Designing a minibinder against a Limnoraphis transposase

The target is an IS200/IS605 family transposase from Limnoraphis, possibly a single domain of it: MVLKLSARAVSDIKAHLVLVSKYRKKVFTDEMLTTIEAVINKNLEKNGCELIEFNGEPDHVHLLFQYLPQLQLSKLVNSIKTATSRVLSKQFETQLKEIYWGKKVVWSSSYYVSSCGGVTVERLKEYIEEQERPN

The starting binder has 70 residues: MKELIYRIIEILKEDGNEEAYERLKNLVEEKELKDPMFKYSAIEIYEDKESGELSEEEFVYFLEDLIKSQ

The two are predicted to dock like this:
């Protein structure tokens, strides 16, 4: 009997990701943000992730998503940027070129990511400290 | 990173953009920036100017726009 490694893990791993427009330009219209969310959601699903919350502003997007322990987070971020940039550059080419002086860019190279879970560090420390150590 | 920001300030000062220079100086010196990613966006604009991806006119435009948005 062959078991998959993911089938042996129970996890609750979430991340907050902030992606920022190139040069922090207020480039994203409501239509663009709707497109970005749809592309991100599809990309996350393909990677075994679940989009929990998405908020878009004219110059950045903020998302909360669940992911599995085997996911390489930096590769996911690059995949999201690539997928969204490709769709936006095709669908909104004229608008993006006007804002960026003819350059084909969407996202800053820098991003913010943090993990989040169901327990605080303080609560987790209490649980660990309450455990009996084996000899 | 500190050195890079000072070079950006020098370029702005040479171009006679005194108002943008003062805003960038104040934003760098303030401990509580509204947007923690501001520094990285400013650095990216500078790096793209140095690599030739941005002209001098584009560099000033994007940097001034960034500063005004904060």

The target's site includes a basic loop from Lys22 to Lys26, a stretch carrying Tyr100, Trp101 and Lys103, the loop from Ser108 to Ser110, and nearby strands. The binder meets it with helices 3 and 4 and their neighboring loops. All structures and binding effects here are computed and would need experimental confirmation.

Each variant is built on, and compared with, the best design so far, called the incumbent. Three-letter residue names refer to the target unless marked as the binder's.

What would you expect from changing tyrosine 40 to threonine, glutamate 57 to arginine and glutamate 58 to leucine? The tyrosine, in helix 3, rests on Ser110. Both glutamates, in helix 4, lie against Trp101, and 58 pairs with Lys103. Binding is predicted to weaken. Threonine only grazes Ser110, arginine finds no steady partner, and leucine keeps Trp101 but cannot form the salt bridge. Losing negative charge beside a basic site may contribute.

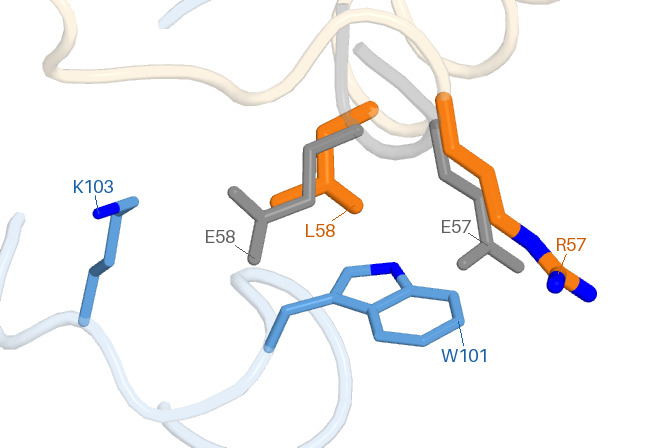
Leucine 58 and arginine 57 with Trp101 and Lys103, showing old side chains in gray, new ones in orange and the target in blue. In every panel, a dashed line is a polar contact in that particular model; the description keeps to bonds found in a majority of the models.

Does the binder attach better after aspartate 35 to serine and methionine 37 to isoleucine? The loop aspartate forms a salt bridge with Arg24, and the methionine in helix 3 touches Val20, Ser110 and Tyr111. No, it is predicted to attach about as before, and the incumbent stays. Serine hydrogen-bonds to Arg24, while isoleucine meets Val20 and Arg24. These contacts may offset those lost with Ser110 and Tyr111.

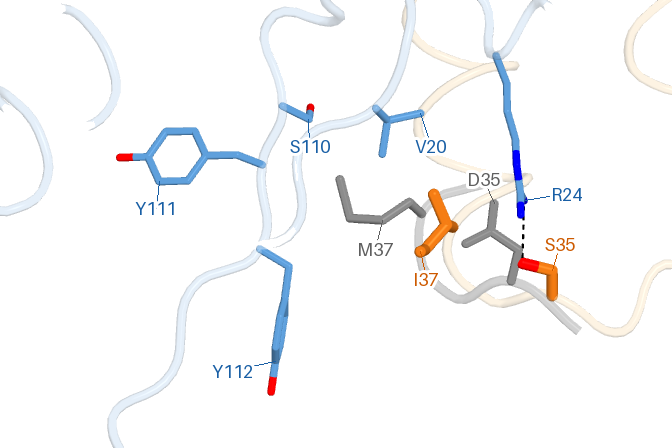
Isoleucine 37 and serine 35 with Val20, Arg24, Ser110, Tyr111 and Tyr112.

Would aspartate 48 to isoleucine and glutamate 53 to serine make any difference? The aspartate, in helix 3, pairs with Lys22 and hydrogen-bonds to Tyr23. The loop glutamate binds Lys103 through its backbone. Yes, predicted binding is far weaker, and no reliable complex emerges. Serine retains a backbone, so suspicion falls on isoleucine, whose side chain offers neither charge nor hydrogen bonding.

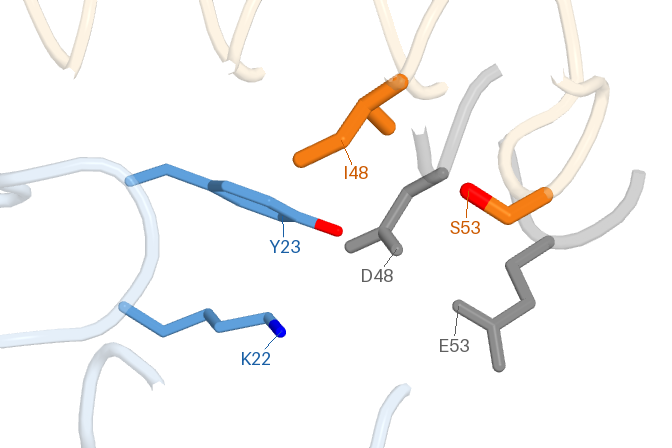
Isoleucine 48 and serine 53, overlaid on the incumbent's pose, with Lys22 and Tyr23.

What is the verdict on aspartate 35 to proline, glutamate 57 to phenylalanine and phenylalanine 62 to histidine? The acids contact Arg24 and Trp101 respectively, while the ring in helix 4 nestles among Tyr23, Lys25, Tyr100 and Trp101. The prediction is strongly unfavorable. Positions 35 and 57 lose their partners, and contacts with Lys103 lapse. Histidine keeps Tyr23 and hydrogen-bonds to Lys25 but leaves Tyr100 and Trp101, perhaps being too small and polar for this aromatic pocket.

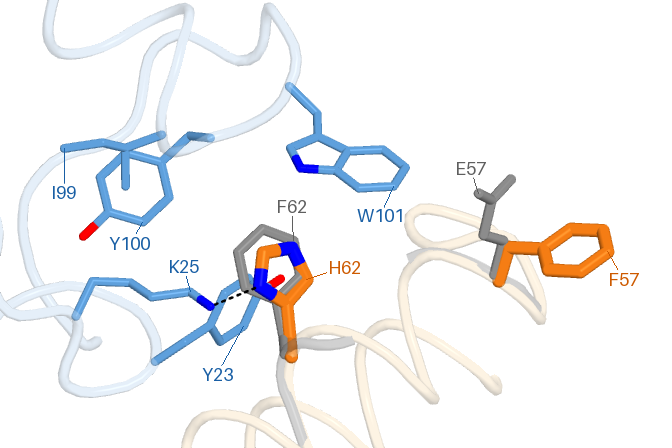
Histidine 62 and phenylalanine 57 with Tyr23, Lys25, Ile99, Tyr100 and Trp101.

Is it favorable or unfavorable to change tyrosine 40 to serine, glutamate 44 to leucine and leucine 54 to lysine? The tyrosine touches Ser110, and the loop leucine touches Tyr23 and Lys103. The glutamate, in helix 3, pairs with Lys22 and hydrogen-bonds to Ser108 and Ser109. It is computed to be very unfavorable, leaving the binder's placement uncertain. Leucine cannot reproduce the glutamate's polar network, and the new lysine may repel Lys103.

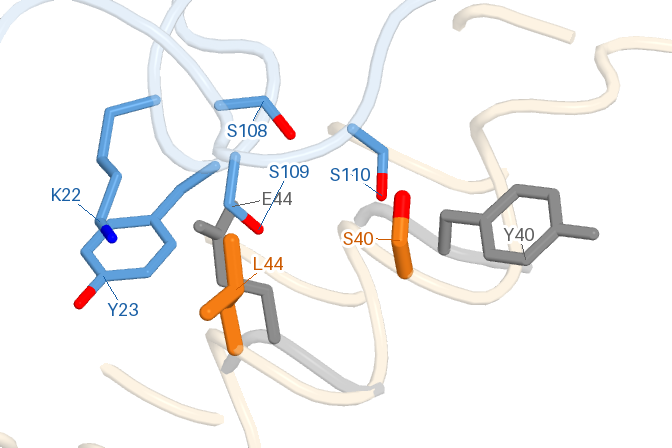
Leucine 44 and serine 40, overlaid on the incumbent's pose, with Lys22, Tyr23 and Ser108 to Ser110.

What would lysine 13 to arginine, proline 36 to isoleucine and tyrosine 40 to asparagine do? The lysine in helix 1 and the proline in helix 3 have no steady target contact, and the tyrosine rests on Ser110. They are predicted to strengthen binding, and this variant becomes the incumbent. Asparagine still touches Ser110, while the other two make no lasting contact. The binder's Leu33 gains Val18, and its Met37 trades Ser110 and Tyr111 for Arg24 and His60, although its Asp35 loses the salt bridge. This edge of the binder may sit better, but no single substitution can be credited.

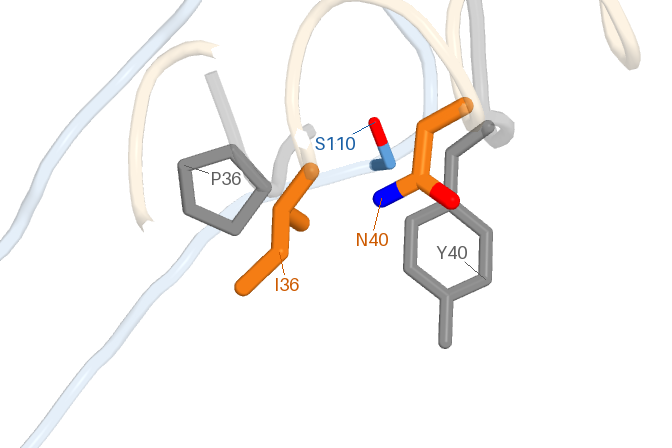
Asparagine 40 and isoleucine 36 with Ser110.

Is attachment better after leucine 33 to isoleucine and glutamate 57 to tyrosine? The loop leucine lies on Val18 and Tyr112, and the glutamate on Trp101. No, the modelled attachment is poorer. Tyrosine keeps Trp101, but isoleucine leaves the target, and the binder's Asp35 and Met37 return to their starting contacts. Branching nearer the backbone may undo the new fit.

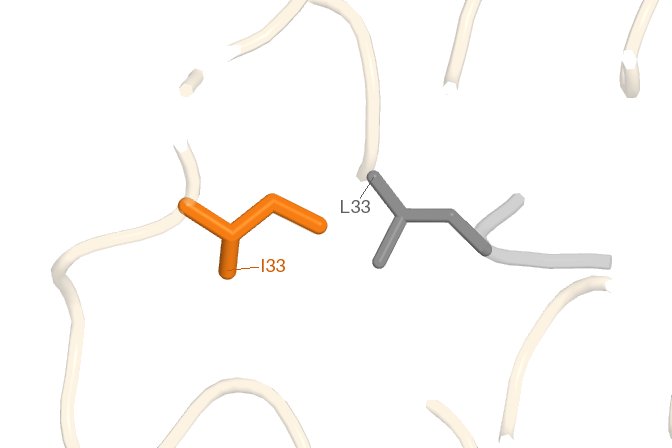
Isoleucine 33, with the earlier binder overlaid on the new pose and no target residue near enough to draw.

Would binding differ with aspartate 48 to glutamine and glutamate 58 to aspartate? Position 48 holds Lys22 and Tyr23, and position 58 holds Trp101 and Lys103. Yes, it is predicted to be much weaker. Glutamine preserves the hydrogen bond to Tyr23 but loses the Lys22 salt bridge. The shorter acid at 58 keeps Lys103 but leaves Trp101, as does the binder's Phe62. Even conservative substitutions seem costly where charge and reach matter.

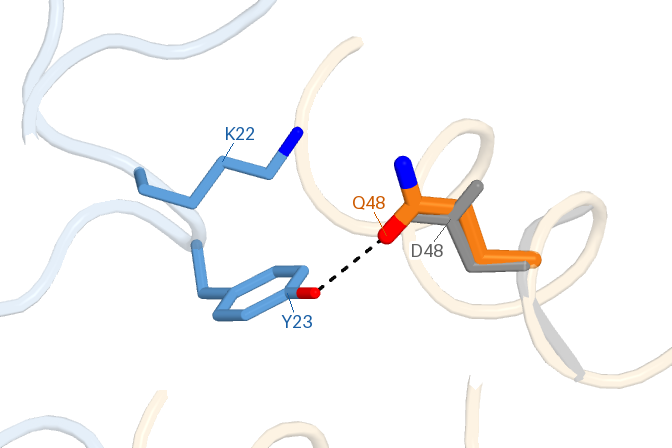
Glutamine 48 with Lys22 and Tyr23, the earlier binder overlaid on the new pose.

What is the verdict on glutamate 44 to tryptophan and aspartate 48 to methionine? These acids, a helical turn apart, both pair with Lys22 and lie against Tyr23. The computed verdict is strongly unfavorable, with no dependable binding arrangement. Hydrophobic bulk probably cannot make up for leaving Lys22 without its charged partners.

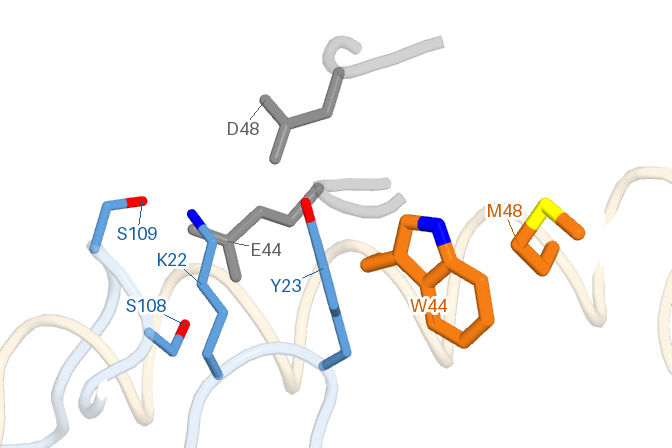
Tryptophan 44 and methionine 48, overlaid on the incumbent's pose, with Lys22, Tyr23, Ser108 and Ser109.

Do isoleucine 45 to histidine and glutamate 57 to arginine help or hinder? The isoleucine in helix 3 leans on Tyr23, and the glutamate on Trp101. They are predicted to hinder greatly, and the complex is poorly defined. Arginine 57 appeared earlier without erasing the pose, which suggests that a polar ring suits the spot beside Tyr23 badly.

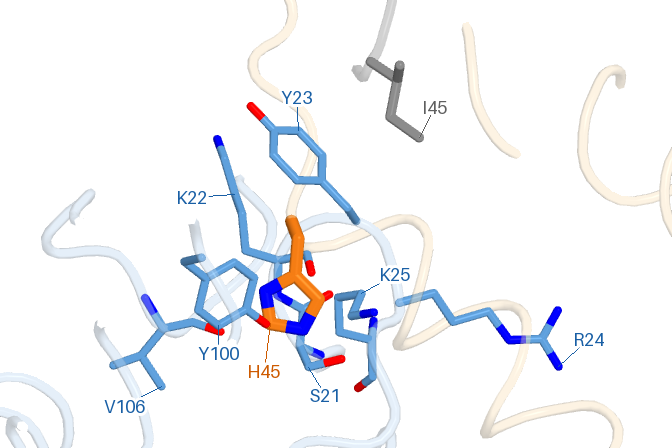
Histidine 45, overlaid on the incumbent's pose, with Ser21 to Lys25, Tyr100 and Val106.

What would you expect of leucine 54 to phenylalanine and phenylalanine 62 to tyrosine? Both touch Tyr23, with 54 also reaching Lys103 and 62 reaching Lys25, Tyr100 and Trp101. Predicted binding falls sharply. Position 54 keeps only Tyr23, and 62 only Tyr23 and Lys25. The binder's Glu53 also releases Lys103, and new contacts with Arg24 and Tyr112 do not compensate. The extra bulk and hydroxyl may disturb a close fit.

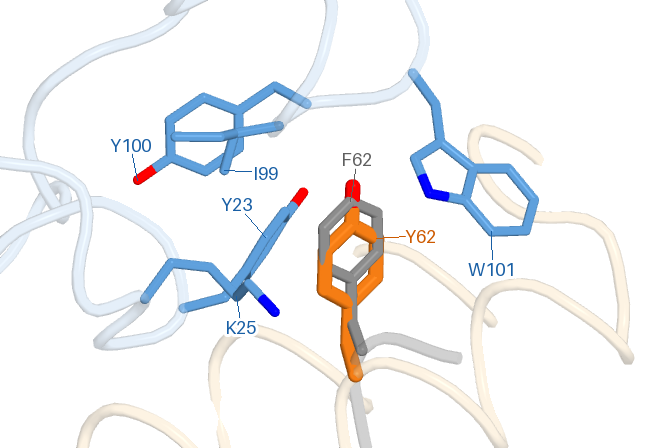
Tyrosine 62 with Tyr23, Lys25, Ile99, Tyr100 and Trp101.

Does the binder hold on better with glutamate 44 to arginine and leucine 54 to phenylalanine? The glutamate engages Lys22, Tyr23, Ser108 and Ser109, and the leucine spans Tyr23 and Lys103. No, its predicted hold is far worse, with no trustworthy placement. Phenylalanine 54 still allowed a pose in the previous variant, so reversing the charge beside Lys22 is the likelier cause.

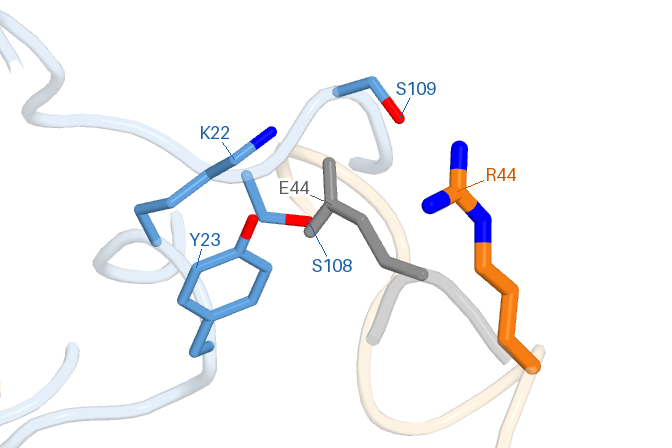
Arginine 44, overlaid on the incumbent's pose, with Lys22, Tyr23, Ser108 and Ser109.

Would phenylalanine 62 to tryptophan and leucine 66 to phenylalanine alter binding? In helix 4, the first occupies the aromatic pocket and the second rests against Arg24. Yes, binding is expected to be weaker. Tryptophan keeps the pocket contacts and adds Ile99, but phenylalanine 66 only brushes Tyr23 and Arg24. The binder's Tyr61 and Asp65 lose contacts with Lys25, and its Leu54 leaves Lys103. Larger rings may nudge their neighbors away.

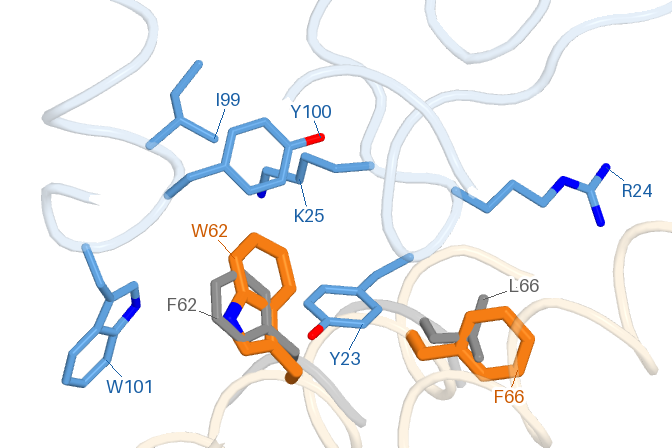
Tryptophan 62 and phenylalanine 66 with Tyr23 to Lys25 and Ile99 to Trp101.

What is the verdict on aspartate 15 to asparagine and lysine 34 to asparagine? The aspartate in helix 1 has no steady target contact, and the loop lysine just skims Arg24. The prediction is favorable, making this variant the incumbent. Neither asparagine holds the target, but the binder's Asp35 regains its Arg24 salt bridge, and its Ile36 meets Tyr112 and forms a backbone hydrogen bond with it. Contacts with Val18 and Ser110 lapse. Removing a positive charge near Arg24 may help, though neither substitution is tested alone.

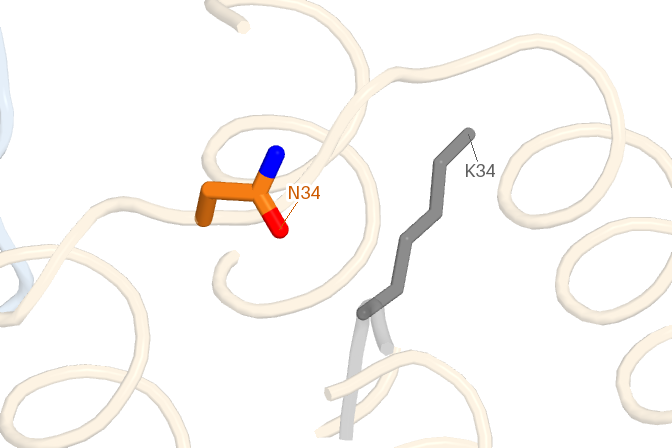
Asparagine 34, with the earlier binder overlaid on the new pose and no target residue near enough to draw.

Are phenylalanine 38 to valine, leucine 54 to aspartate and leucine 66 to valine favorable or unfavorable? The phenylalanine in helix 3 grazes Arg24, leucine 54 touches Tyr23 and Lys103, and leucine 66 touches Arg24. They are computed to be very unfavorable, and the binder finds no convincing position. Shrinking or charging these hydrophobic side chains may loosen both the interface and the binder's own core.

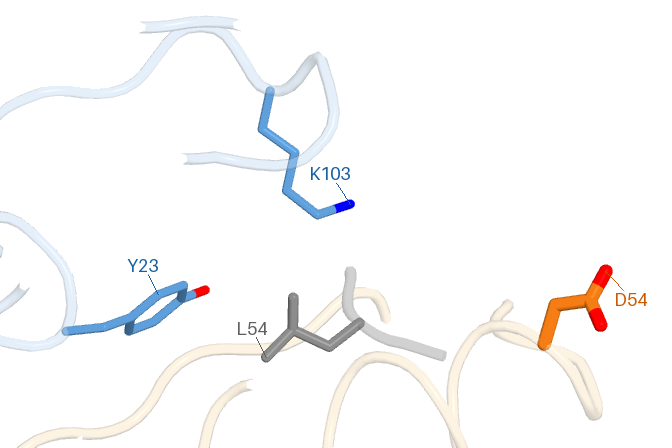
Aspartate 54, overlaid on the incumbent's pose, with Tyr23 and Lys103.

What would phenylalanine 38 to isoleucine and serine 41 to asparagine do? Both are in helix 3, where the ring lightly touches Arg24 and the serine sits against Tyr23. They are predicted to weaken binding greatly. Isoleucine still grazes Arg24, and asparagine shifts from Tyr23 to Arg24. The binder's Ile36 loses Tyr112, and its Met37 trades Val20 for Tyr111. The helix may be displaced, though these contacts only partly explain so large a drop.

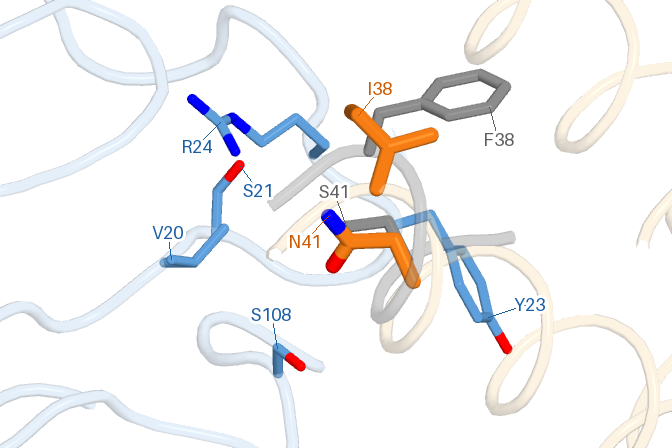
Asparagine 41 and isoleucine 38 with Val20, Ser21, Tyr23, Arg24 and Ser108.

The best design carries lysine 13 to arginine, aspartate 15 to asparagine, lysine 34 to asparagine, proline 36 to isoleucine and tyrosine 40 to asparagine. It is predicted to bind far better than the start, with a confidently modelled interface: MKELIYRIIEILRENGNEEAYERLKNLVEEKELNDIMFKNSAIEIYEDKESGELSEEEFVYFLEDLIKSQ

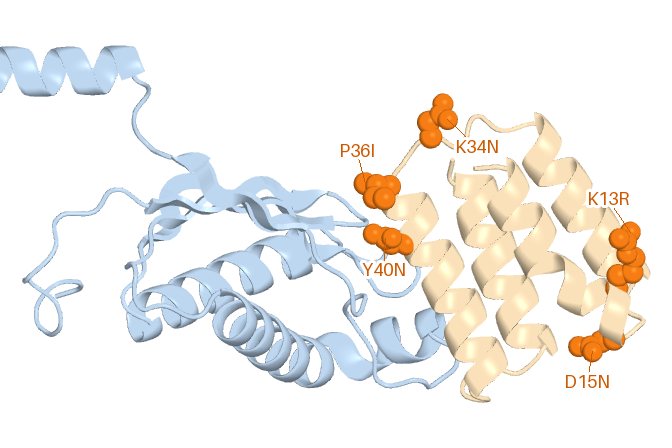
The final complex, with the target pale blue, the binder pale orange and side chains that differ from the start as orange spheres.

What does this target want from a binder? Substitutions always came in groups, so lessons about single positions are inferences. The predictions favor acids facing its basic residues: the binder's Glu44 and Asp48 at Lys22, Glu58 at Lys103, Asp65 at Lys25 and, less strictly, Asp35 at Arg24. They favor closely fitting side chains around Tyr23, namely the binder's Ser41, Ile45, Leu54 and Phe62, with that phenylalanine also reaching Tyr100 and Trp101. The binder's Glu57 and Tyr61 against Trp101 and its Leu66 against Arg24 complete this face.

The predicted gains accompany changes around the start of helix 3, where the binder's Ile36, Met37 and Asn40 end up gathered around Tyr112. The predictions argue against neutralizing or reversing the acids at Lys22, putting charge at binder position 54, replacing the ring at 38, or enlarging the side chains at 54, 62 and 66.